# Designing a nanobody against a bacterial ankyrin repeat domain-containing protein

A surface rich in charged side chains is a hard place to bind, because each polar group that loses its water needs a new partner. The site considered here, on an ankyrin repeat domain-containing protein from Gammaproteobacteria, poses this problem: acidic and basic residues lie side by side on helices and loops, with a few hydrophobic ones among them.

Target sequence: MKKDKVKVTEEVLSDEKIKRFLDYRPYDQSSVDHHILLTAYRGLNESDFEKFIGFFQAENLDISAANKNGKTLLELAQQHNASEAYVNILQQAGS

Starting nanobody (VHH): QVQLQESGGGLVQAGGSLRLSCAASGSIFSIFQTGWYRQAPGKQRELLASIFSGGTTSYADSVKDRFTISRDNAKNTVYLQINSLKPEDTAVYYCNSYARIGPGKSQQYWGQGTQVTVSS

The predicted pose of the binder on its target:
């Protein structure tokens, strides 16, 4: 089995590149905090997203920030099949 | 209301350095992030660096080895140290701050900009 070789070849983003996700801003009336979370969820793999949440919370940004329909990122991610690891990360950070 | 005032621009020879300042006044305790942007003629405005109220900093790849963002809380001022300047760094440099204005609501504020001109 060559799982370790596959994992070793996968490129992990540096902390600096992960932190850049904190700079995303909405063009509409969406919550800044929600937009940052959603953009990171869409753009980062699971391990980088976990690091991102650490940076996000260190800056006192709101992990429970809702979109214009009142939905949090956790609620949105729970509706998506391939998001189990992200859901676990969000649940752990929110507890 | 937040007001931002940039200063520190000017004409400098290639290889030189400048320190830009962004002094904030007004409802400054609600600011959670300040960023430096630049816009060269014919180019889109680009984010160069950010500093968050908790101290996290972020840099664009194009400048991360030459530019340093920092903050002096006693003076309510955010700085951008810009080193090893090149003619392509010539632009108007703007600071921008995001502030909380209510539950789940934020407002951005811009300074007027300061010109940096790098001669070869």
């Amino acid at each position: 089995m060559k799982k370790d070789k596959v994992k070793v070849t996968e490129e992990v983003l540096s902390d600096e590149k992960i932190k850049r996700f904190l700079d995303y801003r909405p063009y509409d009336q969406s919550s800044v905090d929600h937009h940052i979370l959603l953009t990171a969820y869409r753009g980062l793999n699971e391990s980088d997203f976990e690091k991102f949440i650490g940076f996000f919370q260190a800056e006192n940004l709101d992990i429970s920030a809702a979109n214009k329909n009142g939905k949090t990122l956790l609620e949105l991610a729970q509706q998506h099949n391939a998001s189990e690891a992200y859901v676990n990360i969000l649940q752990q950070a929110g507890s | 209301q937040v007001q931002l005032q940039e200063s520190g621009g000017g004409l400098v020879q290639a290889g030189g350095s400048l320190r830009l300042s962004c002094a904030a006044s007004g409802s400054i305790f609600s600011i959670f992030q300040t960023g430096w942007y630049r816009q060269a003629p014919g180019k889109q405005r680009e984010l160069l660096a950010s500093i968050f109220s908790g101290g996290t900093t972020s840099y664009a790849d194009s400048v991360k080895d030459r530019f340093t963002i920092s903050r002096d809380n006693a003076k309510n001022t955010v700085y951008l140290q810009i080193n090893s300047l090149k003619p392509e760094d010539t632009a108007v440099y703007y600071c921008n701050s995001y502030a909380r204005i209510g539950p789940g609501k934020s407002q951005q504020y811009w300074g007027q900009g300061t010109q940096v001109t790098v001669s070869s």

All structures and effects on binding are computed rather than measured, so ranks reflect a model's assessment of each interface. Numbering is sequential along each chain, with no antibody scheme applied, and residues belong to the binder unless marked as the target's.

In the starting model, CDR2 lies against target K19, R20, L22, D23 and E59. CDR1 and CDR3 meet target R25 and V32, while R100 and framework D61 form salt bridges with target D33 and R20, respectively. Each mutant is compared with the parent, meaning the best design so far.

## 1. S53H and T56K

Together, S53H and T56K rank far lower than the starting design. Both lie in CDR2, where S53 only grazes target E59, while T56 packs against target K19 and E59 and hydrogen-bonds to that glutamate through both backbone and side chain. The mutant has no reliable pose. Losing the threonine is a plausible cause, though the histidine may contribute.

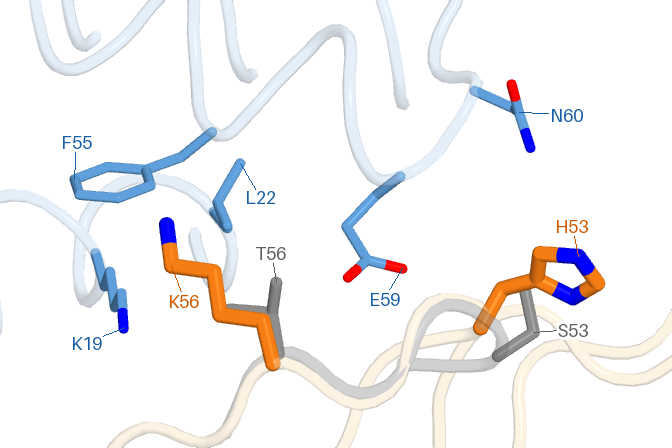
T56K and S53H laid onto the parent's pose, with old side chains in gray, new ones in orange and target residues, including K19 and E59, in blue. Dashes in these pictures mark polar contacts in a single prediction; a bond that most other predictions lack is treated as absent in the text.

## 2. T56H

T56H alone also ranks far lower, and the model cannot place the binder with confidence. Threonine offers a hydroxyl and a methyl group close to the backbone. Histidine can hydrogen-bond too, but its larger ring probably cannot reproduce that compact fit against target K19 and E59.

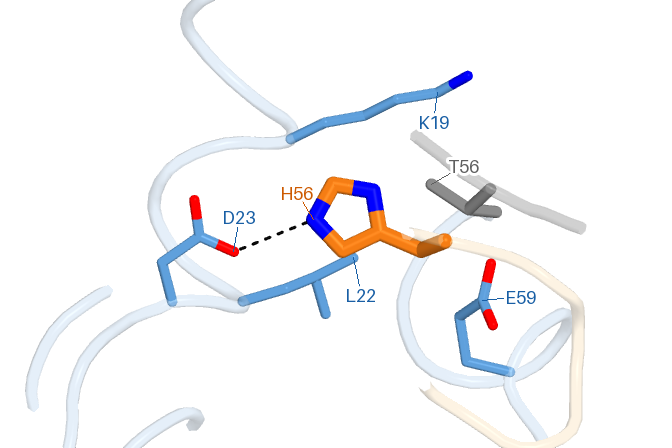
T56H beside target K19, L22, D23 and E59.

## 3. S50R and Y98I

The mutant carrying S50R and Y98I ranks much lower. In the parent, S50 of CDR2 hydrogen-bonds to target D23, and Y98 of CDR3 rests on target R25 and V32. Arginine complements aspartate in charge but may be too long for a serine's place, and isoleucine lacks tyrosine's flat ring. No dependable pose emerges, and the two effects cannot be separated.

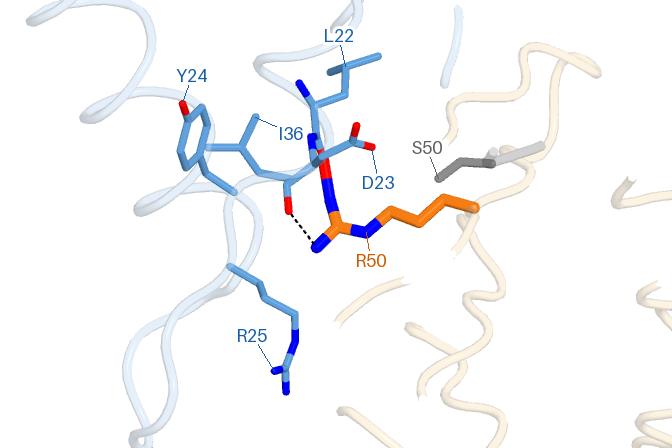
S50R among target L22, D23, Y24 and R25.

## 4. F52D and S106G

With F52D and S106G, the design ranks far lower and its placement becomes uncertain. F52 in CDR2 packs against target L22 and E59, whereas S106 in CDR3 just brushes target V32. The aspartate is the likelier culprit, since it removes hydrophobic surface and would bring a negative charge close to target E59.

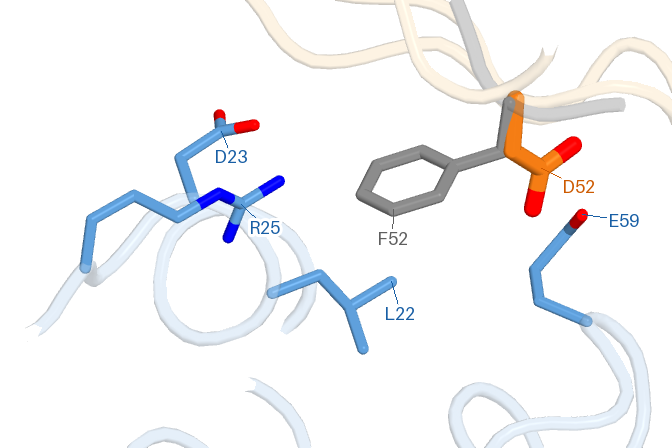
F52D superimposed on the parent's pose, near target L22 and E59.

## 5. G54S and G104L

A much lower rank follows G54S and G104L. The parent's G54 backbone, in CDR2, hydrogen-bonds to target E59, and G104 in CDR3 makes marginal contact with target S31. Replacing glycines can restrict a loop's shape, but the mutant has no trustworthy pose to show whether that matters here.

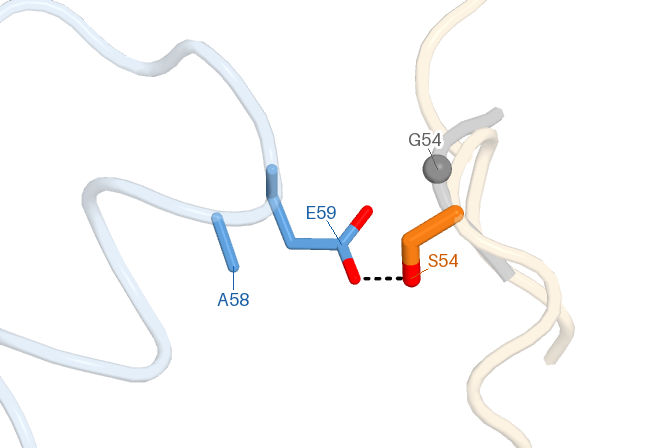
G54S next to target A58 and E59.

## 6. Q33E

Q33E ranks far lower than the parent. Q33 in CDR1 hydrogen-bonds to target R25, so glutamate might seem to promise a salt bridge, yet no convincing complex is predicted. Glutamate cannot donate hydrogen bonds as the amide does, and its charge may be unwelcome near target D23.

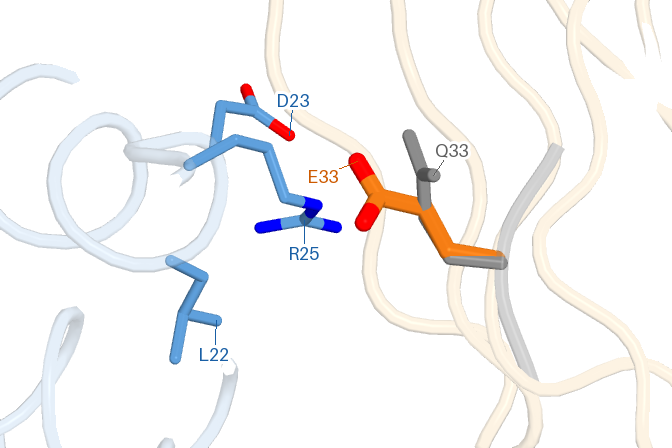
Q33E laid onto the parent's pose, with target L22, D23 and R25.

## 7. G54K

G54K ranks higher and becomes the parent. K54 keeps the backbone hydrogen bond to target E59 and adds packing against that residue. The S53 backbone now bonds to target E59 as well, and framework K64 no longer sits close to the like-charged target R20.

The gain probably reflects a closer fit of CDR2 around the glutamate. Lysine's positive charge may help, although no salt bridge from K54 is modelled.

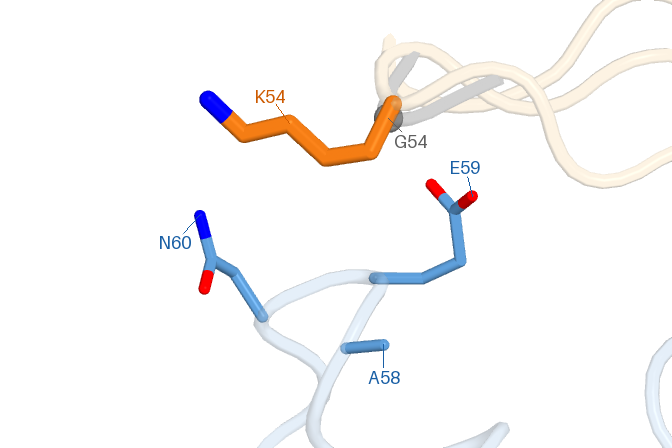
G54K alongside target A58, E59 and N60.

## 8. Q33A

Against the new parent, Q33A ranks far lower. Alanine scarcely reaches target R25, so the hydrogen bond disappears, as does the one between the Y59 backbone and target R20. Taken with Q33E, this suggests that the position needs a neutral polar group with glutamine's reach.

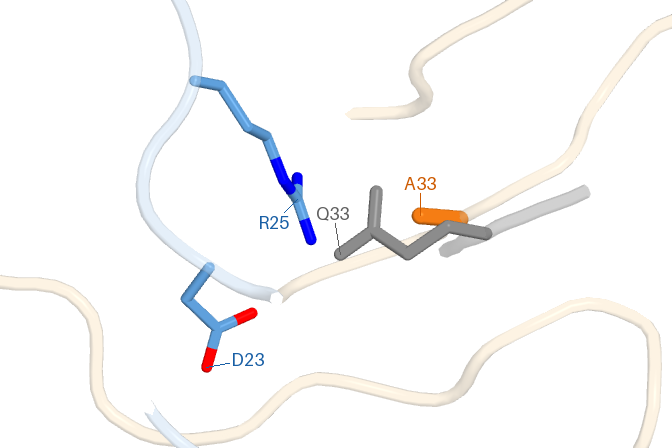
Q33A facing target D23 and R25.

## 9. S53A and Q107E

The pair S53A and Q107E ranks higher, and both substitutions are carried forward. A53 makes the same backbone hydrogen bond to target E59 as the serine, so the hydroxyl appears dispensable. Position 107 in CDR3 has no lasting contact with the target before or after. The contacts do not explain the gain, and neither substitution can be credited alone.

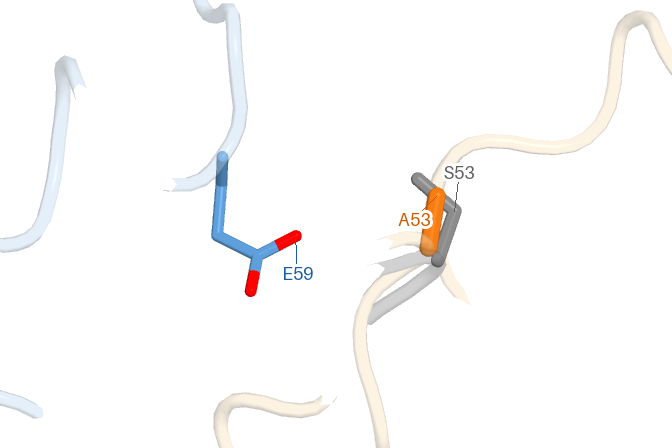
S53A beside target E59.

## 10. F52L and A53V

Combining F52L with A53V gives a mutant that ranks much lower and lacks a reliable pose. Leucine is still hydrophobic but may not cover target L22 and E59 as the phenyl ring does. Valine branches close to the backbone and could disturb the hydrogen bond from position 53 to target E59. Either or both may be responsible.

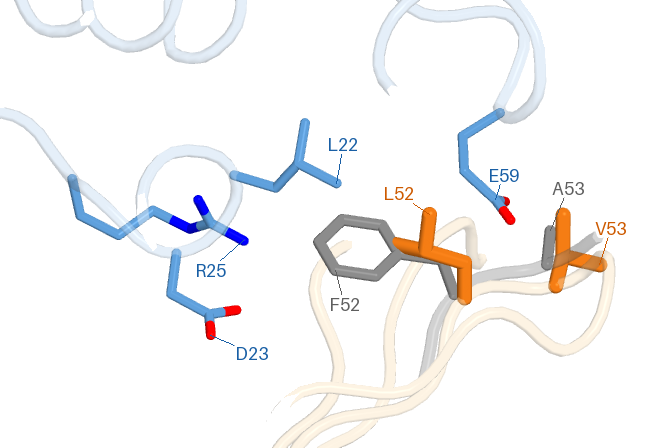
F52L and A53V overlaid on the parent's pose, near target L22 and E59.

## 11. Y98T and G104F

Y98T with G104F ranks far lower, despite several new contacts. T98 packs against target R25 and hydrogen-bonds to it, and F104 forms a backbone-to-backbone bond with target S31. Elsewhere, Q33 bonds to target D23, the T57 backbone bonds to target K19, and S106 settles against target V32.

However, position 98 loses its packing on target V32, and the salt bridge from D61 to target R20 breaks. These losses may outweigh the added hydrogen bonds, which often gain little over bonds to water.

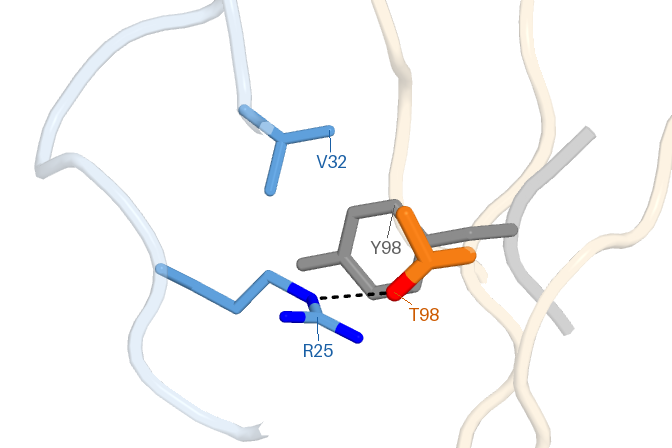
Y98T with target R25 and V32.

## 12. K54D and Y98R

The K54D and Y98R mutant ranks far lower, with no confident placement on the target. Aspartate would put a negative charge where K54 packs against target E59, and arginine a positive one where Y98 lies on target R25. Repulsion between like charges is a reasonable inference at either position.

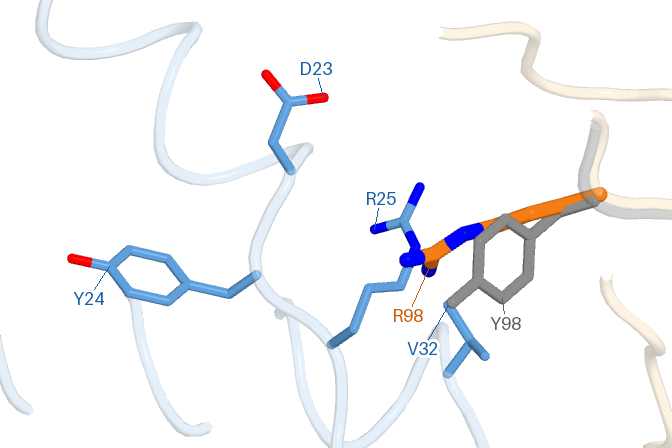
Y98R laid onto the parent's pose, near target R25 and V32.

## 13. F29S and S58T

F29S plus S58T ranks higher, and this mutant takes over as the parent. T58 in CDR2 preserves serine's hydrogen bond to target D23 and adds packing against target K19, R20 and D23. Position 29 in CDR1 makes no steady target contact in either form, though nearby F32 loses its contact with target L61.

Threonine's extra methyl group offers the most visible explanation, but a contribution from F29S cannot be excluded.

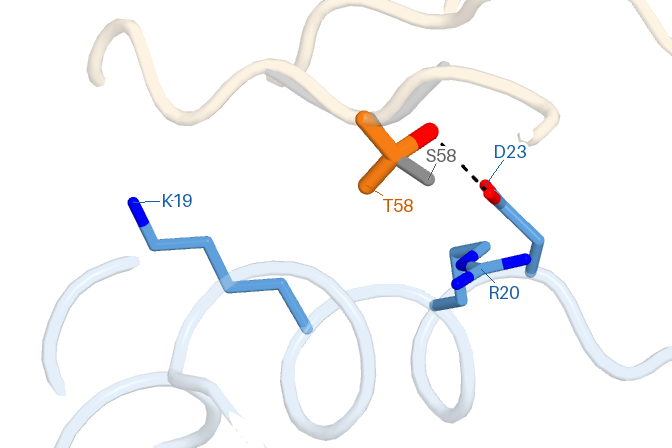
S58T against target K19, R20 and D23.

## 14. G104I

G104I ranks about level with the parent and is not retained. Glycine only skims target S31, and isoleucine finds no stable contact. The position appears to tolerate bulk without profiting from it. This hints, without proving it, that the accompanying substitutions drive the losses in mutants 5 and 11.

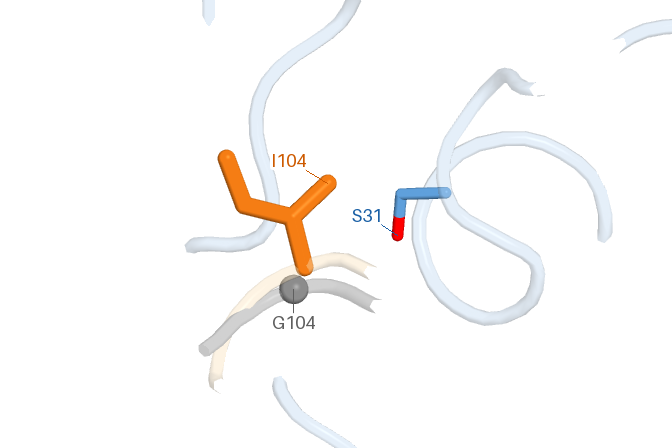
G104I near target S31.

## 15. F32W and S50V

With F32W and S50V, the rank is much lower. W32 in CDR1 keeps the packing on target V32 and also reaches target L61. V50, having no hydroxyl, loses the hydrogen bond to target D23, and T56 slips off target K19. Depriving the aspartate of a polar partner may cost more than the larger ring returns, although tryptophan is not tested alone.

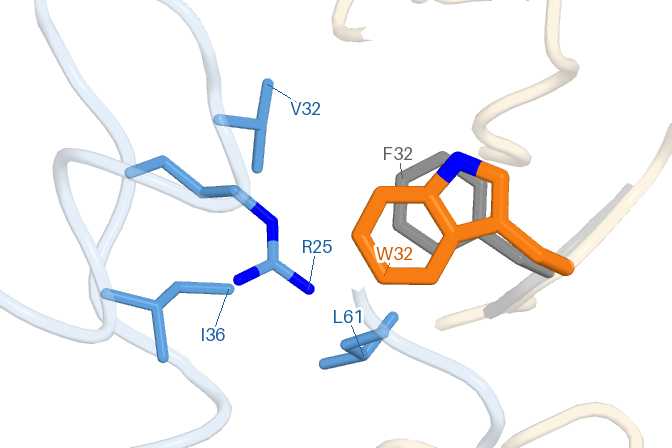
F32W among target R25, V32, I36 and L61.

## 16. T56I and R100D

T56I and R100D together rank far lower, and the pose is unresolved. Isoleucine keeps threonine's branching but lacks the hydroxyl that bonds to target E59. In CDR3, R100D would turn the salt bridge with target D33 into a meeting of two acids. Either change could account for the drop.

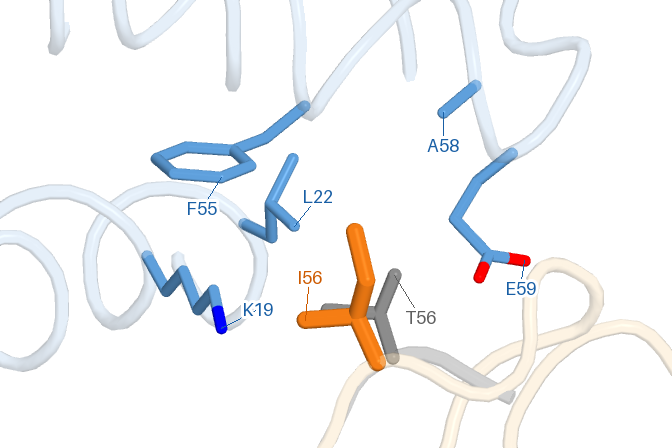
T56I superimposed on the parent's pose, near target K19, L22 and E59.

## 17. F52R and R100E

The mutant with F52R and R100E ranks much lower and cannot be positioned reliably. Arginine would bring a charge against the hydrophobic target L22, while glutamate would face the like-charged target D33. Both reversals of R100 come with another substitution, so the value of its salt bridge remains an inference.

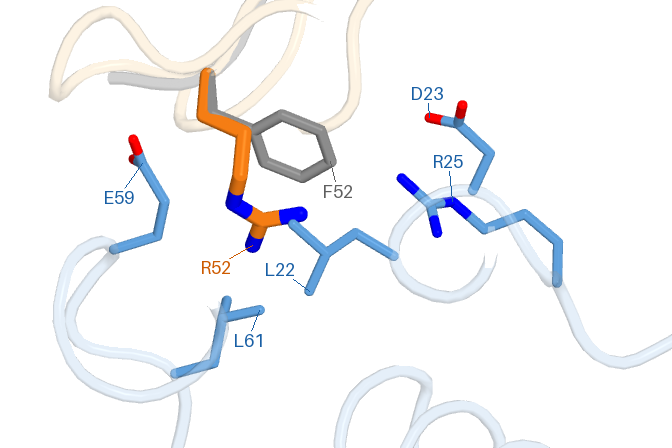
F52R overlaid on the parent's pose, with target L22, R25 and E59.

## 18. K54H and S106K

K54H combined with S106K ranks far lower. H54 retains the backbone bond and packing with target E59 and extends to target N60, while F32 regains target L61. K106, replacing a serine that hardly meets target V32, forms a salt bridge with target D33, but R100 loses its own. That exchange of partners, or the reduced positive charge at position 54, may be costly, but the contacts do not clearly explain so large a fall.

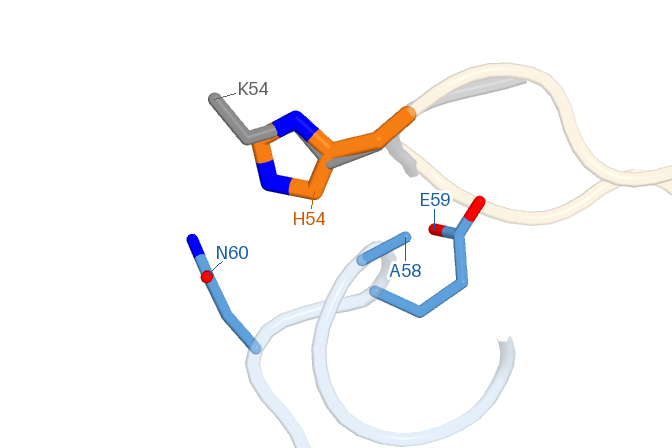
K54H beside target A58, E59 and N60.

## The resulting design

Mutant 13 is the best design overall. It carries F29S, S53A, G54K, S58T and Q107E, ranks far higher than the starting nanobody, and has a confidently predicted interface.

Final sequence: QVQLQESGGGLVQAGGSLRLSCAASGSISSIFQTGWYRQAPGKQRELLASIFAKGTTTYADSVKDRFTISRDNAKNTVYLQINSLKPEDTAVYYCNSYARIGPGKSEQYWGQGTQVTVSS

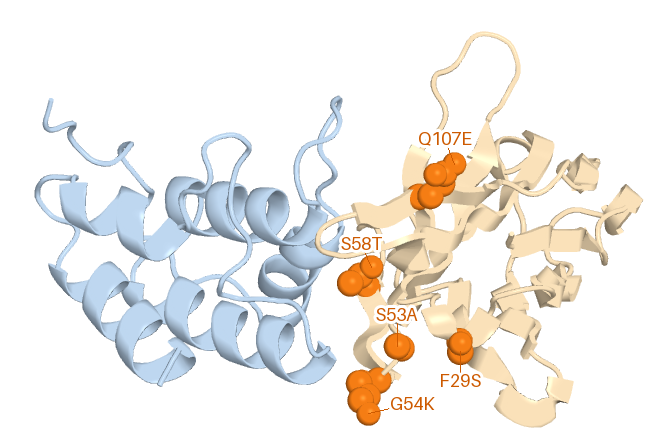
The final complex, with the target in pale blue, the binder in pale orange and side chains that differ from the start as orange spheres.

## What this target wants from a binder

The predictions favor a CDR2 that wraps target E59 in backbone hydrogen bonds from positions 53 to 56. The preferred side chains are a phenyl ring at 52 against target L22, a small residue at 53, lysine at 54 and threonine at 56. Target D23 is best served by small hydroxyl-bearing residues at 50 and 58, with threonine at 58 adding packing.

Outside CDR2, the models favor neutral glutamine at 33 for target R25, and aromatic residues at 32 and 98 over target V32. The best design also keeps the salt bridges from D61 to target R20 and from R100 to target D33. Evidence is firmest for Q33, K54 and T56, where single substitutions isolate the effect; the other preferences rest on paired changes or contacts alone.

The predictions argue against placing acids near target D23, D33 or E59, removing the hydroxyls or adding bulk at 50 and 56, and giving up the rings at 52 and 98. Extra contacts are no guarantee of better predicted binding: the mutants that rank higher all preserve the existing hydrogen bonds to target D23, R25 and E59.